# Substitutions in a minibinder against an Aspergillus calycin-like protein

The target is a calycin-like protein from Aspergillus.

Target sequence: MSSLRLVSLSGVMDITDDEWLLPHEYATRMRSFPPVILGAPDRYTGYQSWVERMGGEIRVELNVTFNLTPGDQSVKVNYDTKLFEGISENTDDLDGRHIGSTIIDKDGAGEIKFTVKNTDEGGDKADIRMYVVNARFDQGASGPPAR

Starting binder sequence: SDIDELLEAIDDPEYPVFLSPGELDGRSWAMVNAIDRGGKLPAVLIRELTDEEAAEVERLLAEFEAAESEEQERVAAELRRAARRLLRKERRRR

Modelled complex:
């Protein structure tokens, strides 16, 4: 039997629209996504997109890739978050971006925490907290381990 | 144990708790994970959900994704209760 990795992404995104001389707008978005299944010899890469909108003017696009590292047990997590703000939530006006990566060991979990800020004045931002779990997923019959 | 840590986290609404269902090879499962008060990241894979449990979790998640403000808070409370039931059931099995 092959040993598969079950890699889950969940998290919280706090979006702030902080304009000069105007009331601030805030939103909290919580998501959990169906985990991806990784395993040699043909499931080395996984992907998850997370898009949130707020205030009719802000869109945050977070794209995550998961890659098995050499040895096929640890997972490298690459993430790229873009903050758009414009006339509508469908704007292509990119105001901020954050790119990073980390490694989650087998049977481990990690927190990925960062802020994407508008490069202009105003303080528009997204505070992201992601949680990645790299669990073992056995193919086969059901159930918890026998006691 | 991670189950006990997750059950403790569920009782404190300041700490996010996540429920992520899935299916592989005809078996339904769910991941439950959180941050506990000490900054640990407990996670439990519940490997066998009944069809009724899987349907309930999927329905609640779909409602949460579709909901607005006040309705989201209500659905989040339902999700926490569902996660608690699943974790208690898993603890008894182990």
């Amino acid at each position: 039997m092959s040993s598969l990795r079950l890699v889950s992404l969940s998290g919280v995104m706090d979006i702030t629209d902080d304009e000069w001389l105007l009331p601030h707008e805030y939103a909290t978005r919580m998501r959990s996504f169906p985990p991806v299944i990784l395993g040699a010899p043909d499931r080395y890469t996984g992907y998850q997109s997370w898009v949130e909108r707020m205030g009719g003017e802000i869109r945050v696009e977070l794209n995550v890739t998961f890659n098995l590292t050499p040895g096929d047990q640890s997972v490298k997590v690459n993430y790229d978050t873009k903050l758009f703000e414009g006339i509508s939530e469908n704007t292509d006006d990119l105001d901020g971006r954050h790119i990073g990566s980390t490694i989650i060991d087998k049977d481990g979990a990690g927190e990925i925490k960062f802020t994407v800020k508008n490069t202009d004045e105003g303080g528009d931002k997204a505070d992201i907290r992601m949680y990645v779990v790299n669990a073992r997923f056995d193919q086969g019959a059901s159930g918890p381990p026998a006691r | 144990s991670d189950i006990d840590e997750l059950l403790e986290a569920i009782d404190d609404p300041e700490y996010p708790v996540f429920l992520s269902p899935g299916e592989l090879d005809g078996r339904s499962w769910a991941m439950v994970n959180a941050i506990d008060r000490g900054g640990k990241l407990p996670a439990v894979l519940i490997r066998e959900l009944t069809d009724e449990e899987a349907a309930e979790v999927e329905r609640l998640l779909a409602e949460f994704e579709a909901a607005e403000s006040e309705e989201q808070e209500r659905v989040a409370a339902e999700l926490r209760r569902a996660a608690r039931r699943l974790l208690r059931k898993e603890r008894r099995r182990r």

All structures and binding outcomes here come from prediction, and none has been measured.

## Round 1: N33K

The binder bearing N33K is predicted to stick to the target far worse than the starting design. On the binder's second strand, N33 hydrogen-bonds to target S10 and rests against V133. With lysine, no reliable binding arrangement emerges, suggesting that the longer, charged side chain does not suit the interface as it stands. The starting sequence remains the working design.

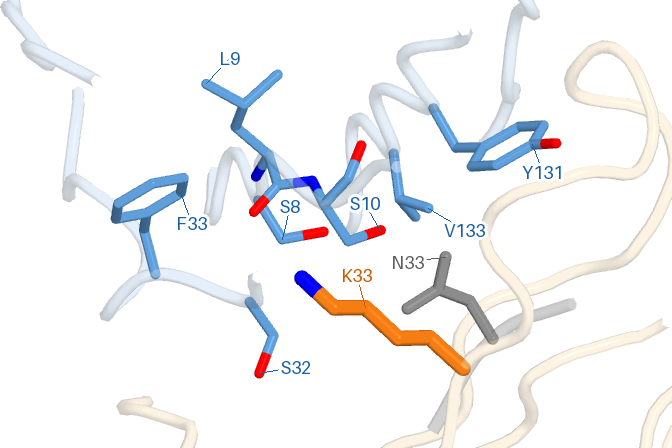
N33K overlaid on the earlier pose, with the old side chain gray, the new one orange, and target residues including S10 and V133 blue. Each close-up shows one of several predicted models, with close polar atoms joined by dashes; the text follows the consensus of the predictions, so the two can differ.

## Round 2: W29F + P42K + K89R

Provided W29F + P42K + K89R is present, the binder's predicted hold tightens greatly. On the second strand, F29 keeps tryptophan's contacts with target L6 and P35 and adds I37 and F137. The binder shifts, bringing its M31 against target S8 and P35. The smaller ring plausibly settles better into this hydrophobic patch, while binder positions 42 and 89 make no lasting contact, but the three effects cannot be separated. All three enter the working design.

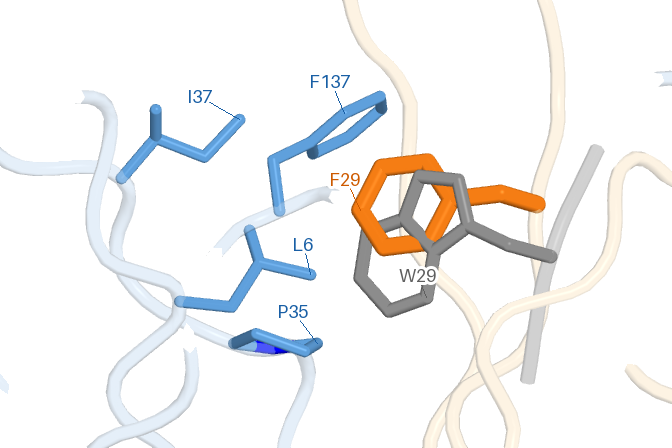
W29F beside target L6, P35, I37 and F137.

## Round 3: R94T

If R94T is introduced, binding is expected to weaken. The binder's terminal R94 hydrogen-bonds to the backbone of target G140 and lies against S142. Threonine keeps neither contact, probably for lack of reach, so R94 stays.

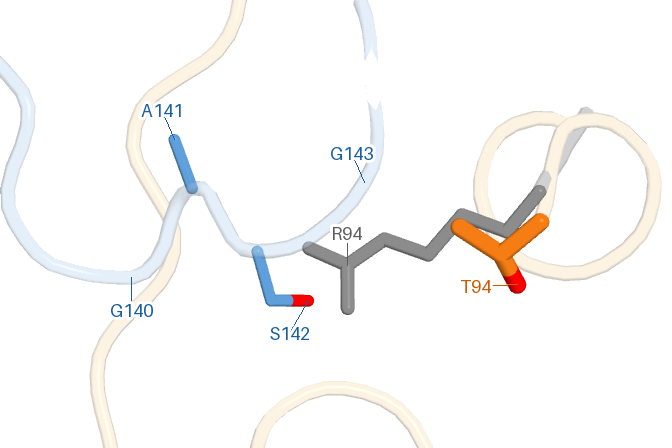
R94T near target G140 through G143.

## Round 4: L19S + E73F + R93L

Following L19S + E73F + R93L, the modelled complex shows greatly impaired binding. Binder L19, on the first strand, makes a backbone hydrogen bond to target S32, which S19 only grazes. Serine may hold the strand in place less well. In the binder's third helix, position 73 stays off the target and position 93 only skims its tail, although either could contribute indirectly. The set is discarded.

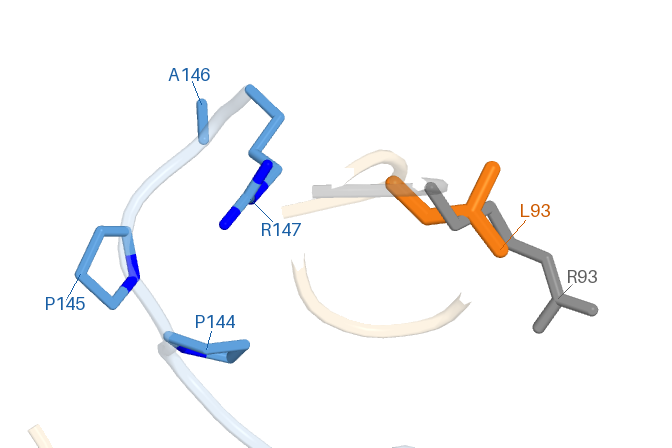
R93L near target P144 through R147.

## Round 5: R27K + L41G + F64Y

As a result of R27K + L41G + F64Y, predicted affinity falls sharply. Glycine removes the binder loop's packing against target G108 and V133 and may make the loop more flexible. The binder shifts, and its M31 and I46 lose packing too. Binder Y64 adds a hydrogen bond to the backbone of target M30, evidently not enough to compensate, while position 27 remains disengaged. None is kept.

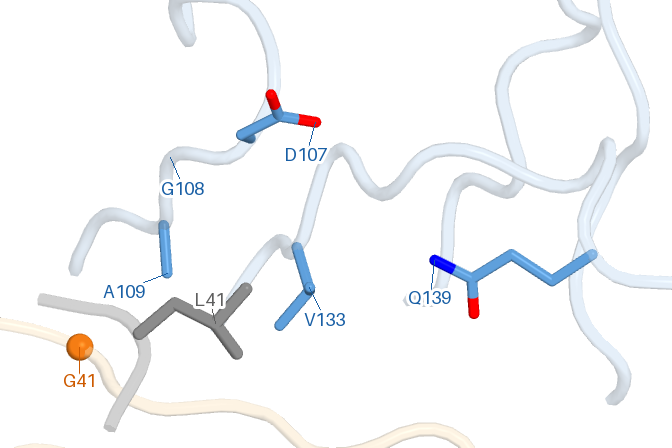
L41G beside target G108, A109 and V133.

## Round 6: N33K

The binder bearing N33K is predicted to stick better than the working design. Binder N33 now only touches target V133, whereas lysine keeps that contact and hydrogen-bonds to target S8, S10 and S32. Its flexible chain and terminal amine suit a cluster of hydroxyls.

This same substitution fares badly in round 1. The backgrounds differ only by the round 2 substitutions, whose shift in pose may give lysine access to the serines. K33 is carried forward.

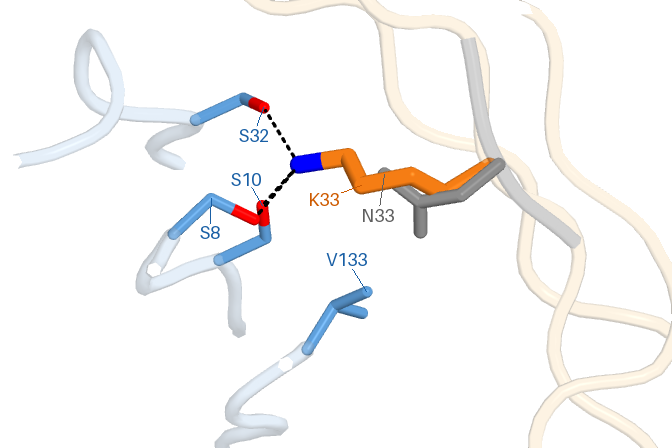
N33K among target S8, S10, S32 and V133.

## Round 7: S20V + F29W + E65N

Provided S20V + F29W + E65N is present, the predicted hold loosens greatly. Without a hydroxyl, binder V20 trades hydrogen bonds to target S32 and the F33 backbone for packing on P35. Binder W29 keeps target F137 but loses L6 and P35. Either loss could outweigh the contacts that the shifted binder gains through N65 and its neighbors around target R31. The working design is unchanged.

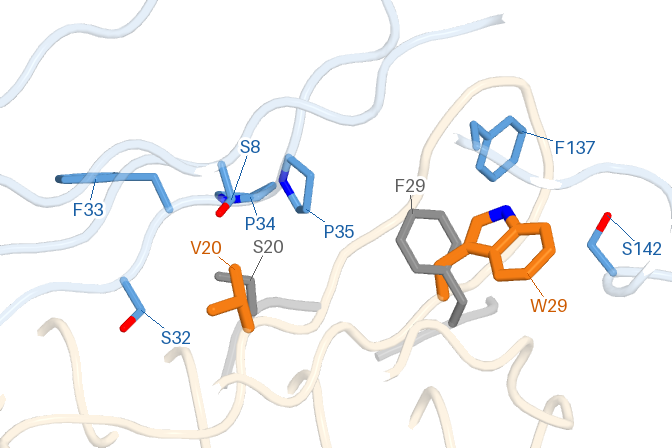
S20V + F29W near target S32, F33, P35 and F137.

## Round 8: L41V

If L41V is introduced, binding is expected to stay about the same. Valine meets target A109 and Y131 instead of G108 and V133. As the pose shifts, binder S20 loses its hydrogen bonds, while binder A43 gains packing on target V133. Gains and losses apparently balance, and L41 is retained.

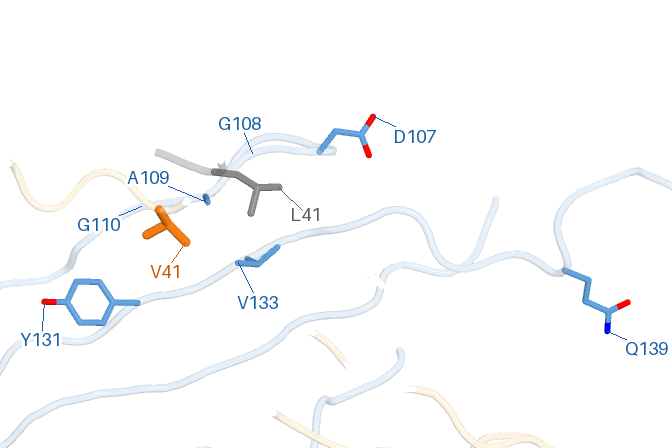
L41V beside target G108, A109, Y131 and V133.

## Round 9: L19N + L45V + I46Q

Following L19N + L45V + I46Q, the complex shows much poorer predicted binding. Binder N19 preserves the backbone bond to target S32. On the binder's third strand, V45 loses target A141, while Q46 stays against target L6 and F137 and adds hydrogen bonds to the R136 and D138 backbones. A polar amide beside these nonpolar residues may cost more than its bonds return, though its effect is not isolated. All three are dropped.

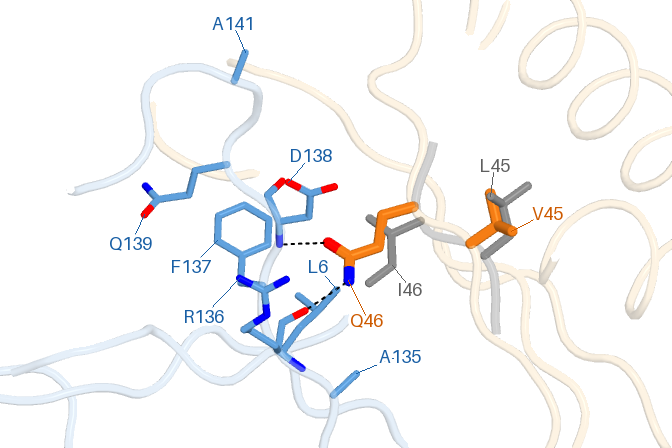
L45V + I46Q near target L6, F137, D138 and A141.

## Round 10: D2L + E23F + F64M

As a result of D2L + E23F + F64M, computed affinity decreases. Binder L2 keeps target A141 and adds S142, binder position 23 still only brushes target I37, and binder M64 retains target M30. These contacts do not explain the decline, although packing lost at binder L41, V44 and I46 might. The working design stands.

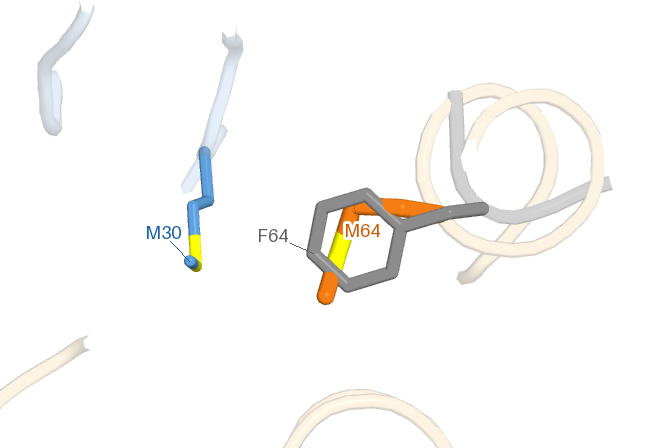
F64M beside target M30.

## Round 11: F18W

The binder bearing F18W is predicted to stick far worse than the working design. On the first strand, F18 covers target S10, G11, S32 and Y131. Tryptophan exchanges Y131 for M30, suggesting that the larger ring cannot sit on this surface in the same way. F18 stays.

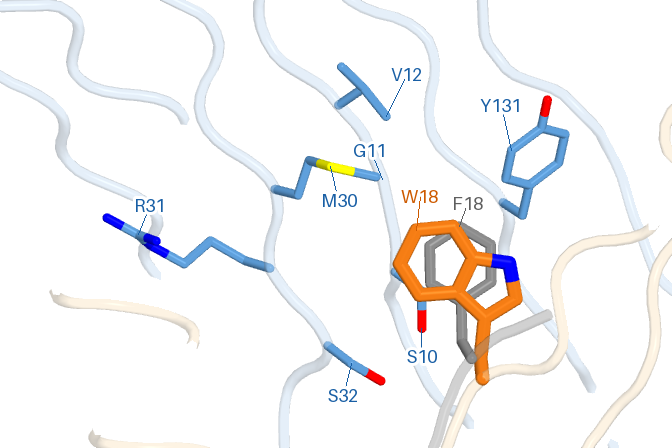
F18W near target S10, G11, M30, S32 and Y131.

## Round 12: F18E + F29W + R47Q

Provided F18E + F29W + R47Q is present, the modelled hold loosens drastically, and the binder has no dependable placement. Binder R47 has no lasting contact to lose, so the likelier causes are a charge replacing the F18 ring and extra bulk at position 29. None is adopted.

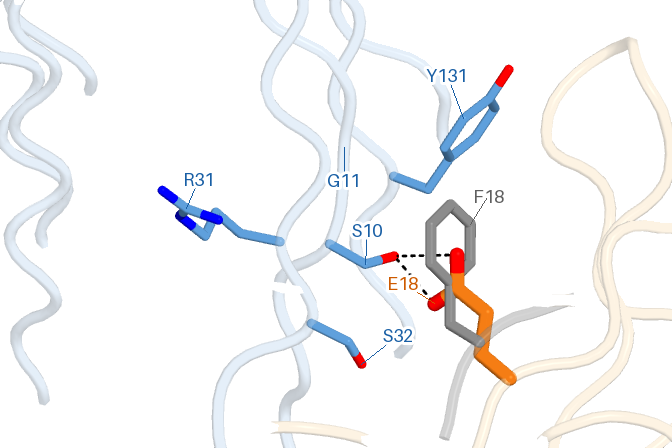
F18E near target S10, G11, S32 and Y131.

## Round 13: R94Q

If R94Q is introduced, binding is expected to weaken. Glutamine replaces packing on target S142 with a hydrogen bond to the A141 backbone, and binder M31 loses target L6. Together with round 3, this suggests that arginine's length or charge matters. R94 is retained.

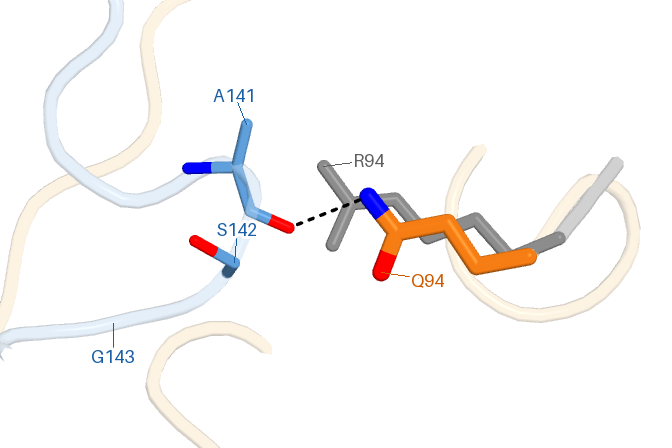
R94Q beside target A141, S142 and G143.

## Round 14: S20V + F29W + K33F

Following S20V + F29W + K33F, predicted binding is severely impaired, and no trustworthy pose emerges. The side chains of binder V20 and F33 cannot hydrogen-bond to the target's serines, and W29 may crowd the hydrophobic patch. The set is discarded.

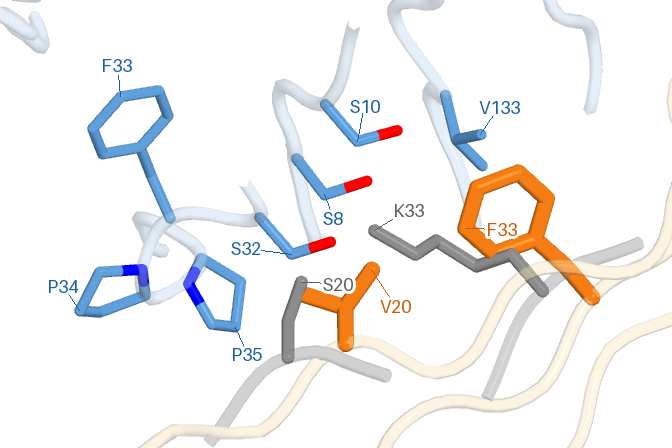
S20V + K33F near target S8, S10, S32 and P35.

## Round 15: F18W + L24K + G39I

As a result of F18W + L24K + G39I, predicted affinity drops steeply. In a shifted pose, binder W18 keeps target Y131 but loses G11 and S32. Binder K24 loses target L4 and brings charge beside I37 and F137, while the binder's I39 finds no stable partner. F18W is harmful alone, so the other two cannot be judged. None is kept.

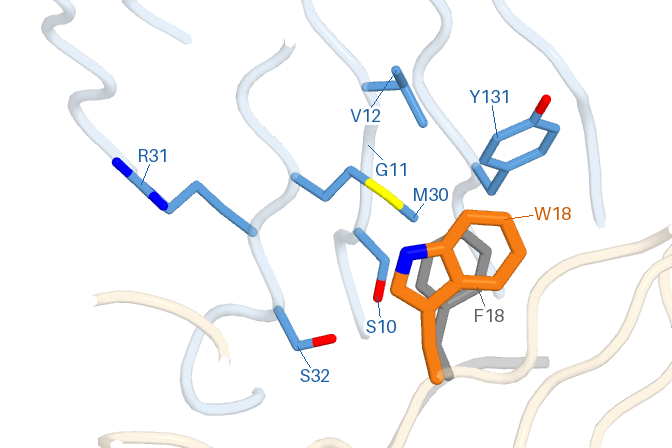
F18W beside target S10, G11, S32 and Y131.

## The design with W29F + N33K + P42K + K89R

The best design comes from round 6 and is predicted to bind far better than the start, with a confidently modelled interface.

Final sequence: SDIDELLEAIDDPEYPVFLSPGELDGRSFAMVKAIDRGGKLKAVLIRELTDEEAAEVERLLAEFEAAESEEQERVAAELRRAARRLLRRERRRR

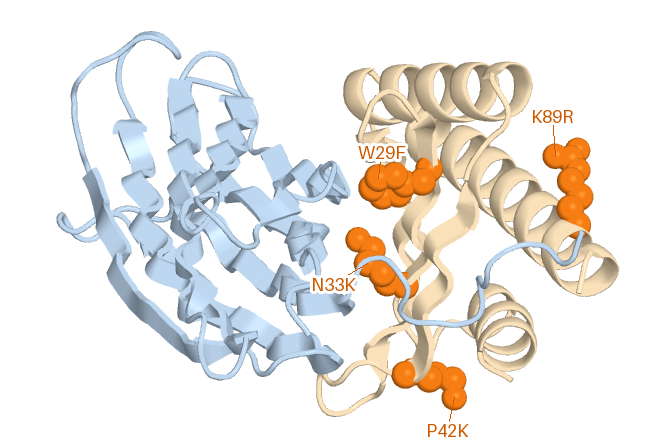
The final complex, with the target pale blue, the binder pale orange, and the W29F + N33K + P42K + K89R side chains as orange spheres.

## What the target wants

The predictions favor an interface carried by the binder's strands. Phenylalanine suits position 18, over target S10, G11 and Y131, and appears to suit position 29, where binder L24, M31 and I46 help cover the hydrophobic patch around target L6, P35 and F137. The target's serines favor hydrogen-bonding partners: binder S20, the L19 backbone and, once the round 2 substitutions are present, K33. At the edges, the binder does best with leucine or valine at 41 and arginine at 94.

The predictions argue against tryptophan at binder position 18 and shorter, neutral residues at 94. Less certainly, because these substitutions come in groups, they disfavor tryptophan at 29, glycine at 41, nonpolar residues at 20 and 33, and polar replacements for the binder's hydrophobic strand residues.